Design review of a minibinder against an Acidaminobacter universal stress protein

The target was a nucleotide-binding universal stress protein of the UspA family from Acidaminobacter, possibly a single domain of it.

Target sequence: MRKLLVPIDSNTLPDSLKKLLEDFVAVMDYEVTLIYVTPISRNQVHGDLMAFREENEALFEDLAKNMLSEVEAELKAVGIERIQKVHVMGDPAEEILKFAEAGEFHSIAMNSRGMSAVKRLLIGSVTNKIVHHATIPVIVVK

Starting binder sequence: EEEEEEEREFPLIGFEGRLEQLEPGLWALFVRKRGSDVEAPIIMPVTSYAYEGNSLIVRAVLPDGRRRKIVFRFRSEEEEEEQ

Modelled complex:
Amino acid sequence: MRKLLVPIDSNTLPDSLKKLLEDFVAVMDYEVTLIYVTPISRNQVHGDLMAFREENEALFEDLAKNMLSEVEAELKAVGIERIQKVHVMGDPAEEILKFAEAGEFHSIAMNSRGMSAVKRLLIGSVTNKIVHHATIPVIVVK
Amino acid sequence: EEEEEEEREFPLIGFEGRLEQLEPGLWALFVRKRGSDVEAPIIMPVTSYAYEGNSLIVRAVLPDGRRRKIVFRFRSEEEEEEQ
């Protein structure tokens, strides 16, 4: 069983990423783990933001849970049945990389919006940080 | 000495692939399932690569010193005619 880590940032996946996952499921046995990172780091939070984070943890969990469930439903609709859902808080790139290493994932599959991600992976995005620091293959879809 | 390599299989039966260097040590294997209009790069560190039969073998020395081998398996069917 190969574990595929799929970071999400909204309640839906781009059509191209869904199609890629469909194509991969047809040729290999994947377990998909959806991960959402609420971008509020405990390690970098100053007083007022930390209090806000603590006062609203249940809200962040509920929002993440709903987002993850909606994406899960989209994946199930295209025949992907083995799905895990994970929510963490922190820096998106750091948390995704840490989770991928700890869970011994086979690869990461992610969308990169608003740019030619492959040609611009060198600068300034979550995708760029993941691509340059991951020890496993990273599949990037526009 | 390379006997301590971590090996991974990446099945891509029915896909076409082309390997391209993005920058020193970082490469993309652009894959597309035959008949699909979705092409996606699989981006990974690469130290060396070789084609062996219907497979592409990719090796890397990772930043922590671990050695990794990935075997991308294509079949001899239609895929080889277009590579």

All structures and effects on binding described here were computed, and none has been tested experimentally.

Round 1 introduced p.Leu62Phe in the binder's sixth strand, where leucine had rested against target Thr135. With this mutation, the binder was predicted to bind better than the starting design. Phe62 spanned target loop residues Thr135, Ile136 and Pro137, while binder Pro63 and Asp64 gained contact with target His133 and Thr135, respectively. Binder Phe10 lost target Phe24, and binder Ile70 lost target Pro137. The phenyl ring probably fitted the loop well enough to outweigh those losses, and this design became the current lead.

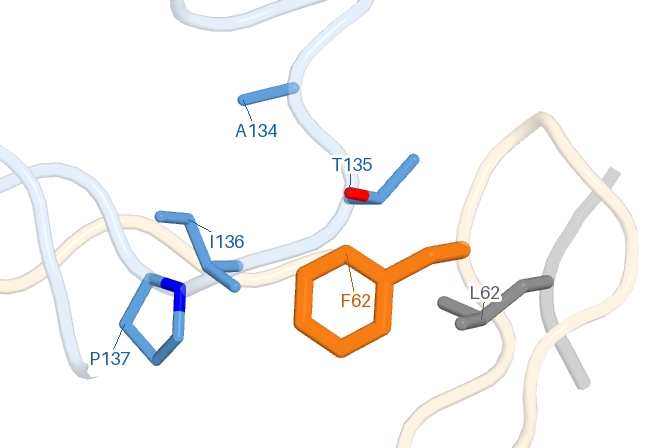
The p.Leu62Phe site, with the old side chain in gray, the new one in orange and target Ala134 to Pro137 in blue. Dashes in these pictures mark polar contacts in a single prediction; the discussion ignores those that don't recur across predictions.

Round 2 tried p.Ser48Glu in the fifth strand, where serine had no stable target contact. Swapped into the current lead, it left predicted binding about the same. Glutamate also found no lasting partner, suggesting a position outside the interface, and Ser48 stayed.

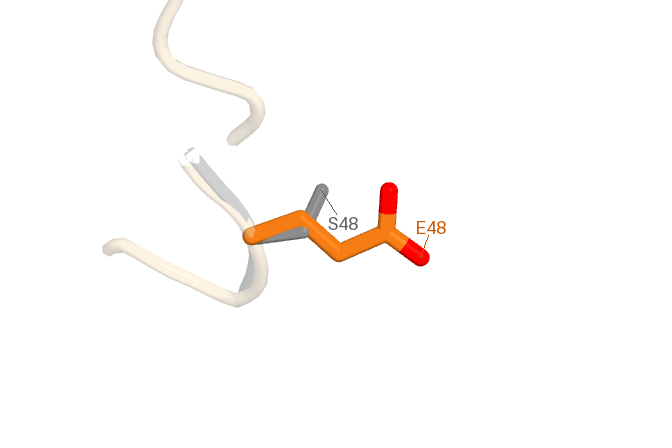
The p.Ser48Glu site, with no target residue near enough to draw.

Round 3 made p.Arg68Lys in the seventh strand, where arginine hydrogen-bonded to the backbone of target Thr135. With lysine included, the binder was expected to underperform the current lead. Lys68 kept that bond, so the contacts did not explain the decline.

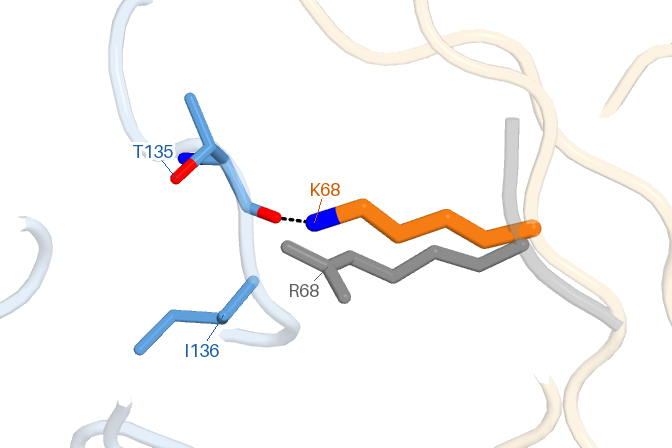
The p.Arg68Lys site beside target Thr135 and Ile136.

Round 4 tested p.Pro11Ala in the first strand, where proline lay against target Arg2 and Met28. Modeling suggested that the mutation hindered recognition of the target. Alanine only grazed target Val27 and Met28, binder Arg8 lost its hydrogen bond to the backbone of target Phe105, and binder Leu22 lost target Val118. Proline's ring may have supplied both a snug fit and a useful backbone restraint.

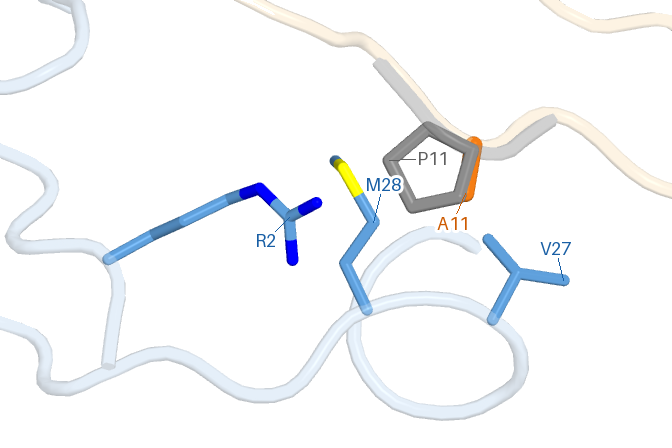
The p.Pro11Ala site with target Arg2, Val27 and Met28.

Round 5 placed p.Phe15Leu in the second strand, where phenylalanine met target helix residues Asp23, Phe24 and Val27. The binder ended up with far worse predicted binding. Leu15 held no steady contact, binder Ser36 lost a hydrogen bond to target Asp23, and binder Leu22 lost target Val118. Leucine apparently lacked the reach and broad face needed to cover this helix.

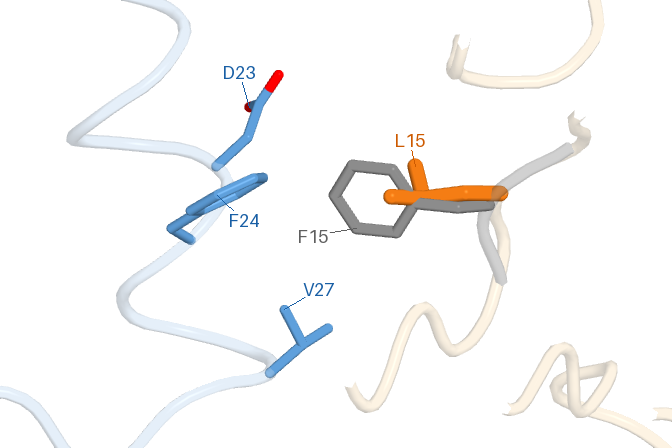
The p.Phe15Leu site with target Asp23, Phe24 and Val27.

Round 6 tried p.Pro11Glu, again replacing the proline that touched target Arg2 and Met28. Introduced into the current lead, it severely impaired modeled binding. No reliable bound arrangement emerged, so new contacts could not be read. Losing the ring and putting a charge near nonpolar target Met28 were plausible causes.

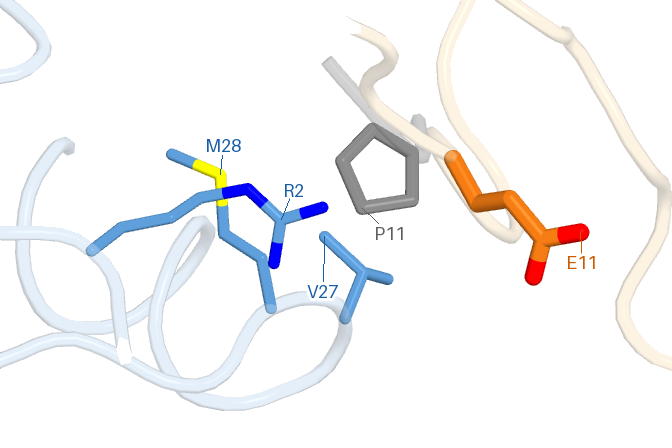
The p.Pro11Glu variant laid onto the earlier pose, with target Arg2, Val27 and Met28.

Round 7 made p.Leu22Arg in the second strand, where leucine leaned on target loop residues Val118 and Lys119. As long as it carried this arginine, the binder was expected to fall far behind the current lead. Arg22 made no persistent contact, probably because a positive side chain suited neither the valine's nonpolar surface nor the lysine's charge.

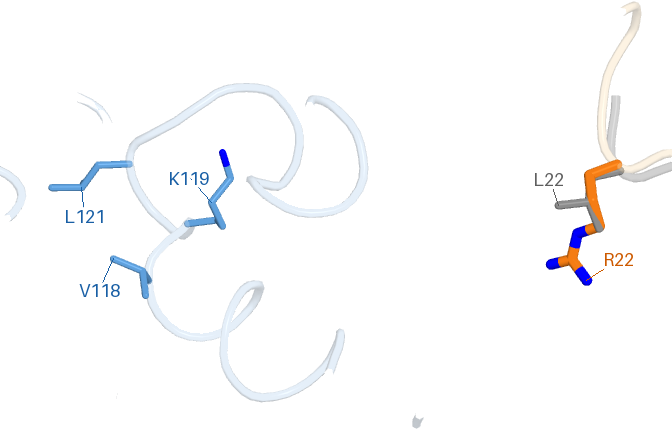
The p.Leu22Arg site with target Val118, Lys119 and Leu121.

Round 8 introduced p.Ile42Phe in the fourth strand, where isoleucine sat against Ile139 on a target strand. The model suggested that this greatly hindered recognition. The binder could not be placed with confidence, but a rigid ring may have been too bulky where the binder and target strands paired.

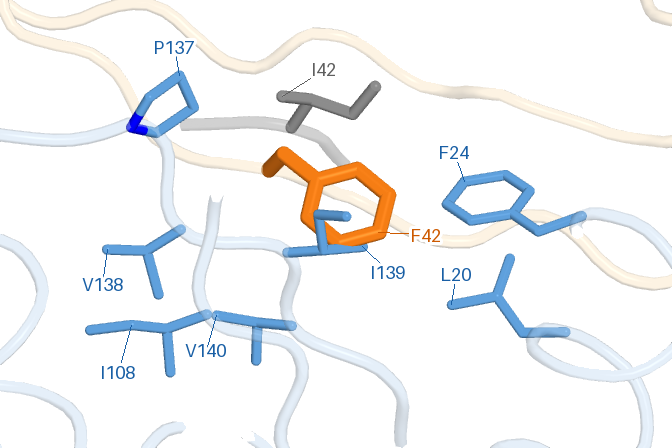
The p.Ile42Phe variant laid onto the earlier pose, with target residues including Leu20, Phe24 and Ile139.

Round 9 tested p.Arg18Lys in the second strand, where arginine lay near the like charge of target Arg120. The binder was predicted to bind about as well as before. Lys18 had no steady target contact, and binder Leu22 lost target Val118. Another long, positive side chain seemed an adequate substitute, but the current lead kept Arg18.

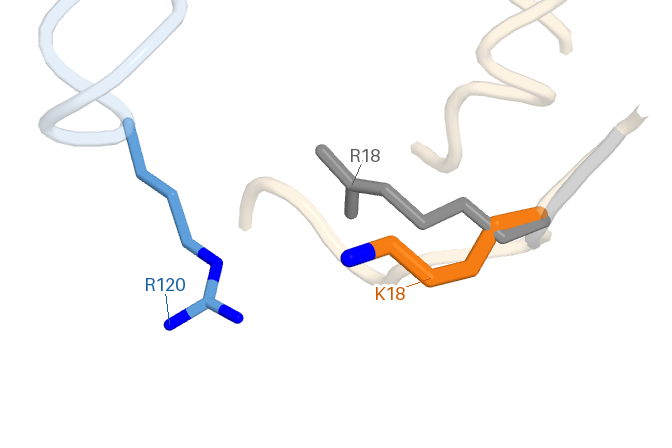
The p.Arg18Lys site near target Arg120.

Round 10 made p.Phe10Leu in the first strand, where phenylalanine touched target His106 and Pro137. Placed in the current lead, the mutation sharply weakened computed binding. Leu10 touched target Met28 and His106 but missed Pro137, and binder Glu9 lost its salt bridge to target Arg2 and its backbone hydrogen bond to target His106. The aromatic ring probably helped seat this stretch of strand.

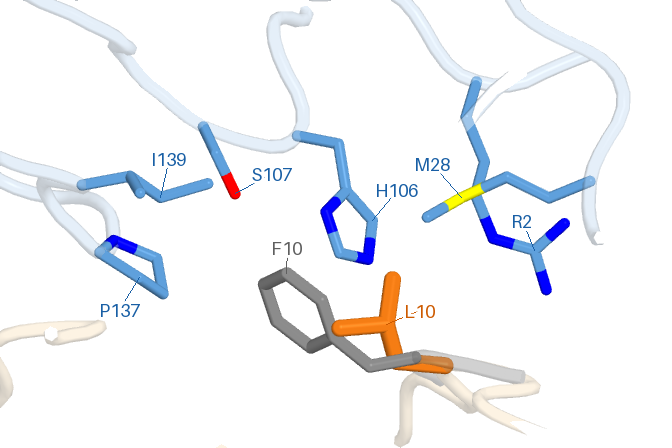
The p.Phe10Leu site with target residues including Arg2, Met28, His106 and Pro137.

Round 11 put p.Ala40Pro in the fourth strand, where alanine contacted target Leu20. With this proline present, the binder was expected to trail the current lead by a wide margin. Its position on the target was uncertain. Proline restricts the backbone and has no amide hydrogen, which may have disturbed the neighboring strand pairing.

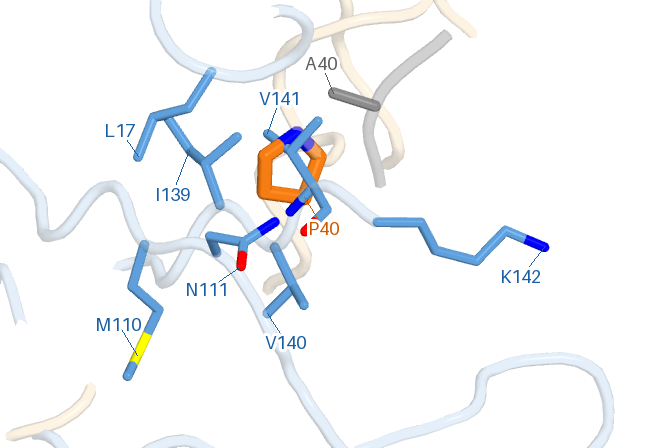
The p.Ala40Pro variant laid onto the earlier pose, with target residues including Ile139 to Lys142.

Round 12 tried p.Arg18Met, replacing the arginine near target Arg120. Modeling indicated much poorer recognition of the target. There was no dependable complex to explain why. Since lysine had been tolerated, a positive or polar side chain here may have mattered to the binder itself.

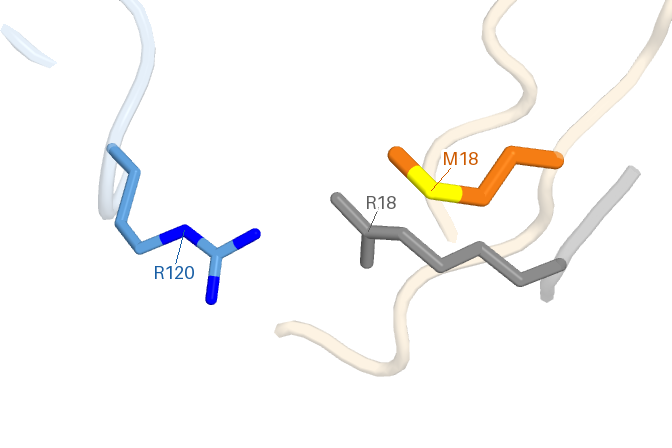
The p.Arg18Met variant laid onto the earlier pose, near target Arg120.

Round 13 introduced p.Glu20Phe in the second strand, where glutamate formed salt bridges with target Lys119 and Arg120. Predicted binding ended up far worse. The model gave no trustworthy placement, though removing the acidic partner of this basic patch was a likely cause.

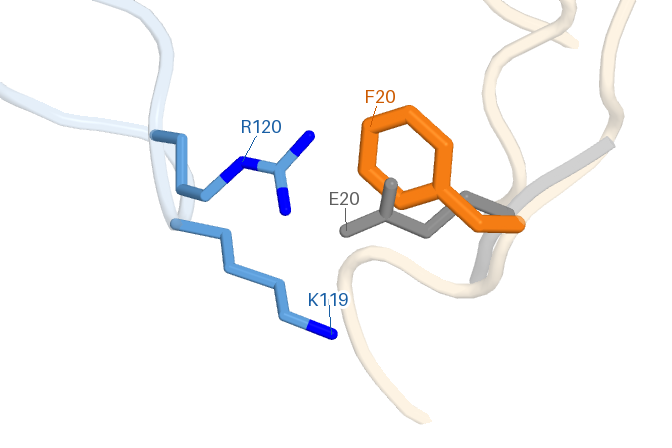
The p.Glu20Phe variant laid onto the earlier pose, with target Lys119 and Arg120.

Round 14 made p.Phe62Trp, exchanging the ring that covered target Thr135, Ile136 and Pro137. Swapped into the current lead, it greatly impaired predicted binding. Trp62 touched the same residues, and binder Phe10 gained target Ile139, so the contacts left the result unexplained. The larger indole may have fitted the loop less comfortably.

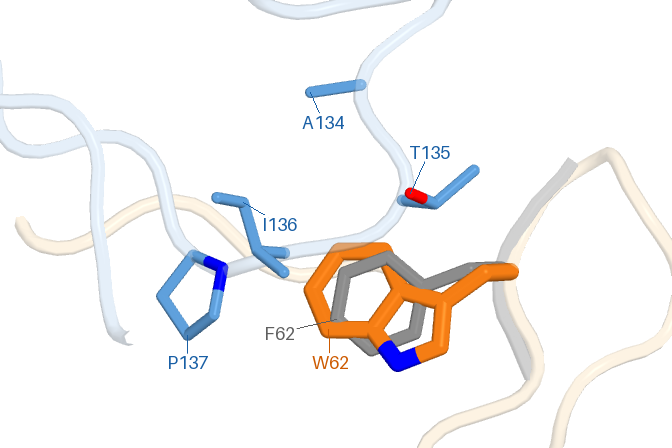
The p.Phe62Trp site with target Ala134 to Pro137.

Round 15 tested p.Pro11His at the proline resting on target Arg2 and Met28. With histidine included, the binder was expected to bind much less well than the current lead. His11 only brushed target Arg2, Val27 and Met28. Binder Glu9 lost its backbone hydrogen bond to target Arg2, while binder Phe15 and Leu22 parted from target Val27 and Val118, respectively. Together with alanine and glutamate, this suggested a need for proline's particular shape.

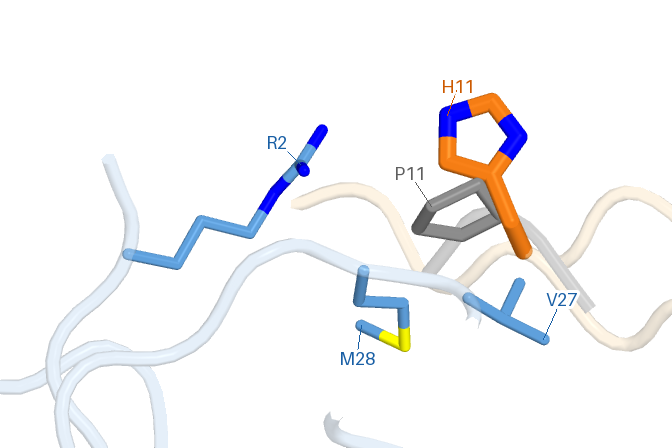
The p.Pro11His site with target Arg2, Val27 and Met28.

Round 16 placed p.Pro41Ala in the fourth strand, where proline touched target Leu121 and Val140 and shared a backbone hydrogen bond with the latter. The model suggested that the mutation enhanced recognition. Ala41 kept the bond and now lay against target Val118, while binder Val38 gained target Leu20. A smaller, less constrained residue probably let the strand settle more favorably, and this design became the current lead.

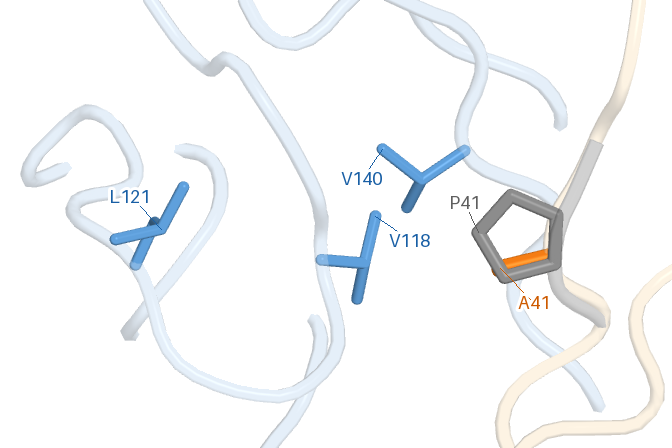
The p.Pro41Ala site with target Val118, Leu121 and Val140.

Round 17 tried p.Ile13Val in a binder loop, where isoleucine only skimmed target Val27. Predicted binding ended up about level with the current lead. Valine made the same glancing contact, suggesting that the extra carbon contributed little, and Ile13 stayed.

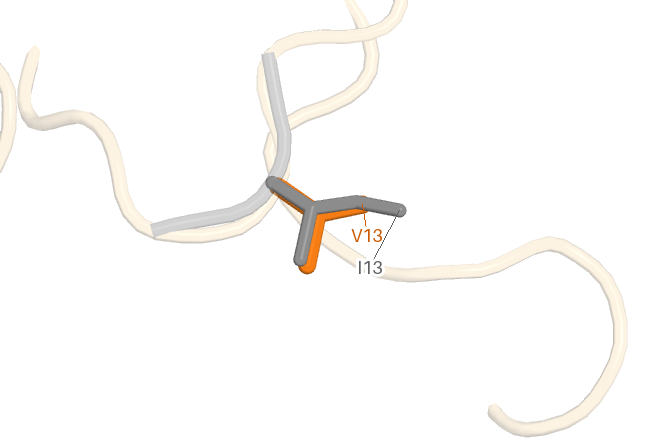
The p.Ile13Val site, with no target residue near enough to draw.

The best design overall carried p.Pro41Ala and p.Leu62Phe. It was predicted to bind better than the starting design, and its interface was modeled with confidence.

Final binder sequence: EEEEEEEREFPLIGFEGRLEQLEPGLWALFVRKRGSDVEAAIIMPVTSYAYEGNSLIVRAVFPDGRRRKIVFRFRSEEEEEEQ

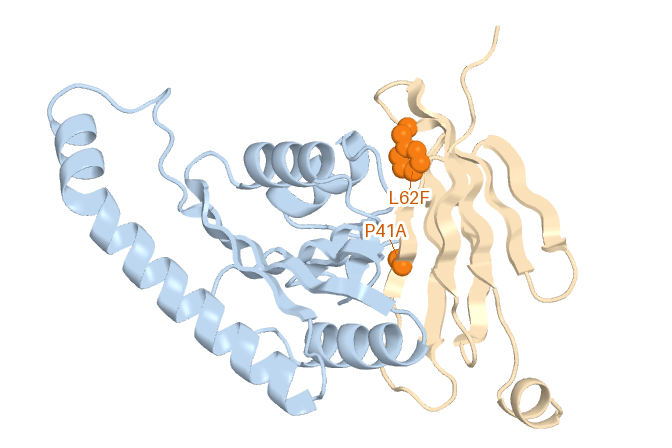
The final complex, with the target in pale blue, the binder in pale orange and the side chains changed from the start as orange spheres.

The predictions favored a binder that paired its fourth strand with the target, through backbone hydrogen bonds from binder Ala41 to target Val140 and from binder Ile43 to target Val138. Along that strand, alanine was preferred to proline at positions 40 and 41, and isoleucine to phenylalanine at 42. Around it, they favored closely fitted nonpolar side chains: binder Phe10 on target His106 and Pro137, binder Pro11 on target Arg2 and Met28, binder Phe15 on the target helix around Phe24, binder Leu22 on target Val118, and binder Phe62 on the target loop from Thr135 to Pro137.

Among the binder's charged residues, the predictions favored Glu20 opposite target Lys119, Arg68 at the backbone of target Thr135, and arginine or lysine at position 18. They argued against shrinking Phe10, Phe15 or Phe62 to leucine, enlarging Phe62 to tryptophan, replacing Pro11, putting a positive charge at position 22, or making position 18 or 20 nonpolar.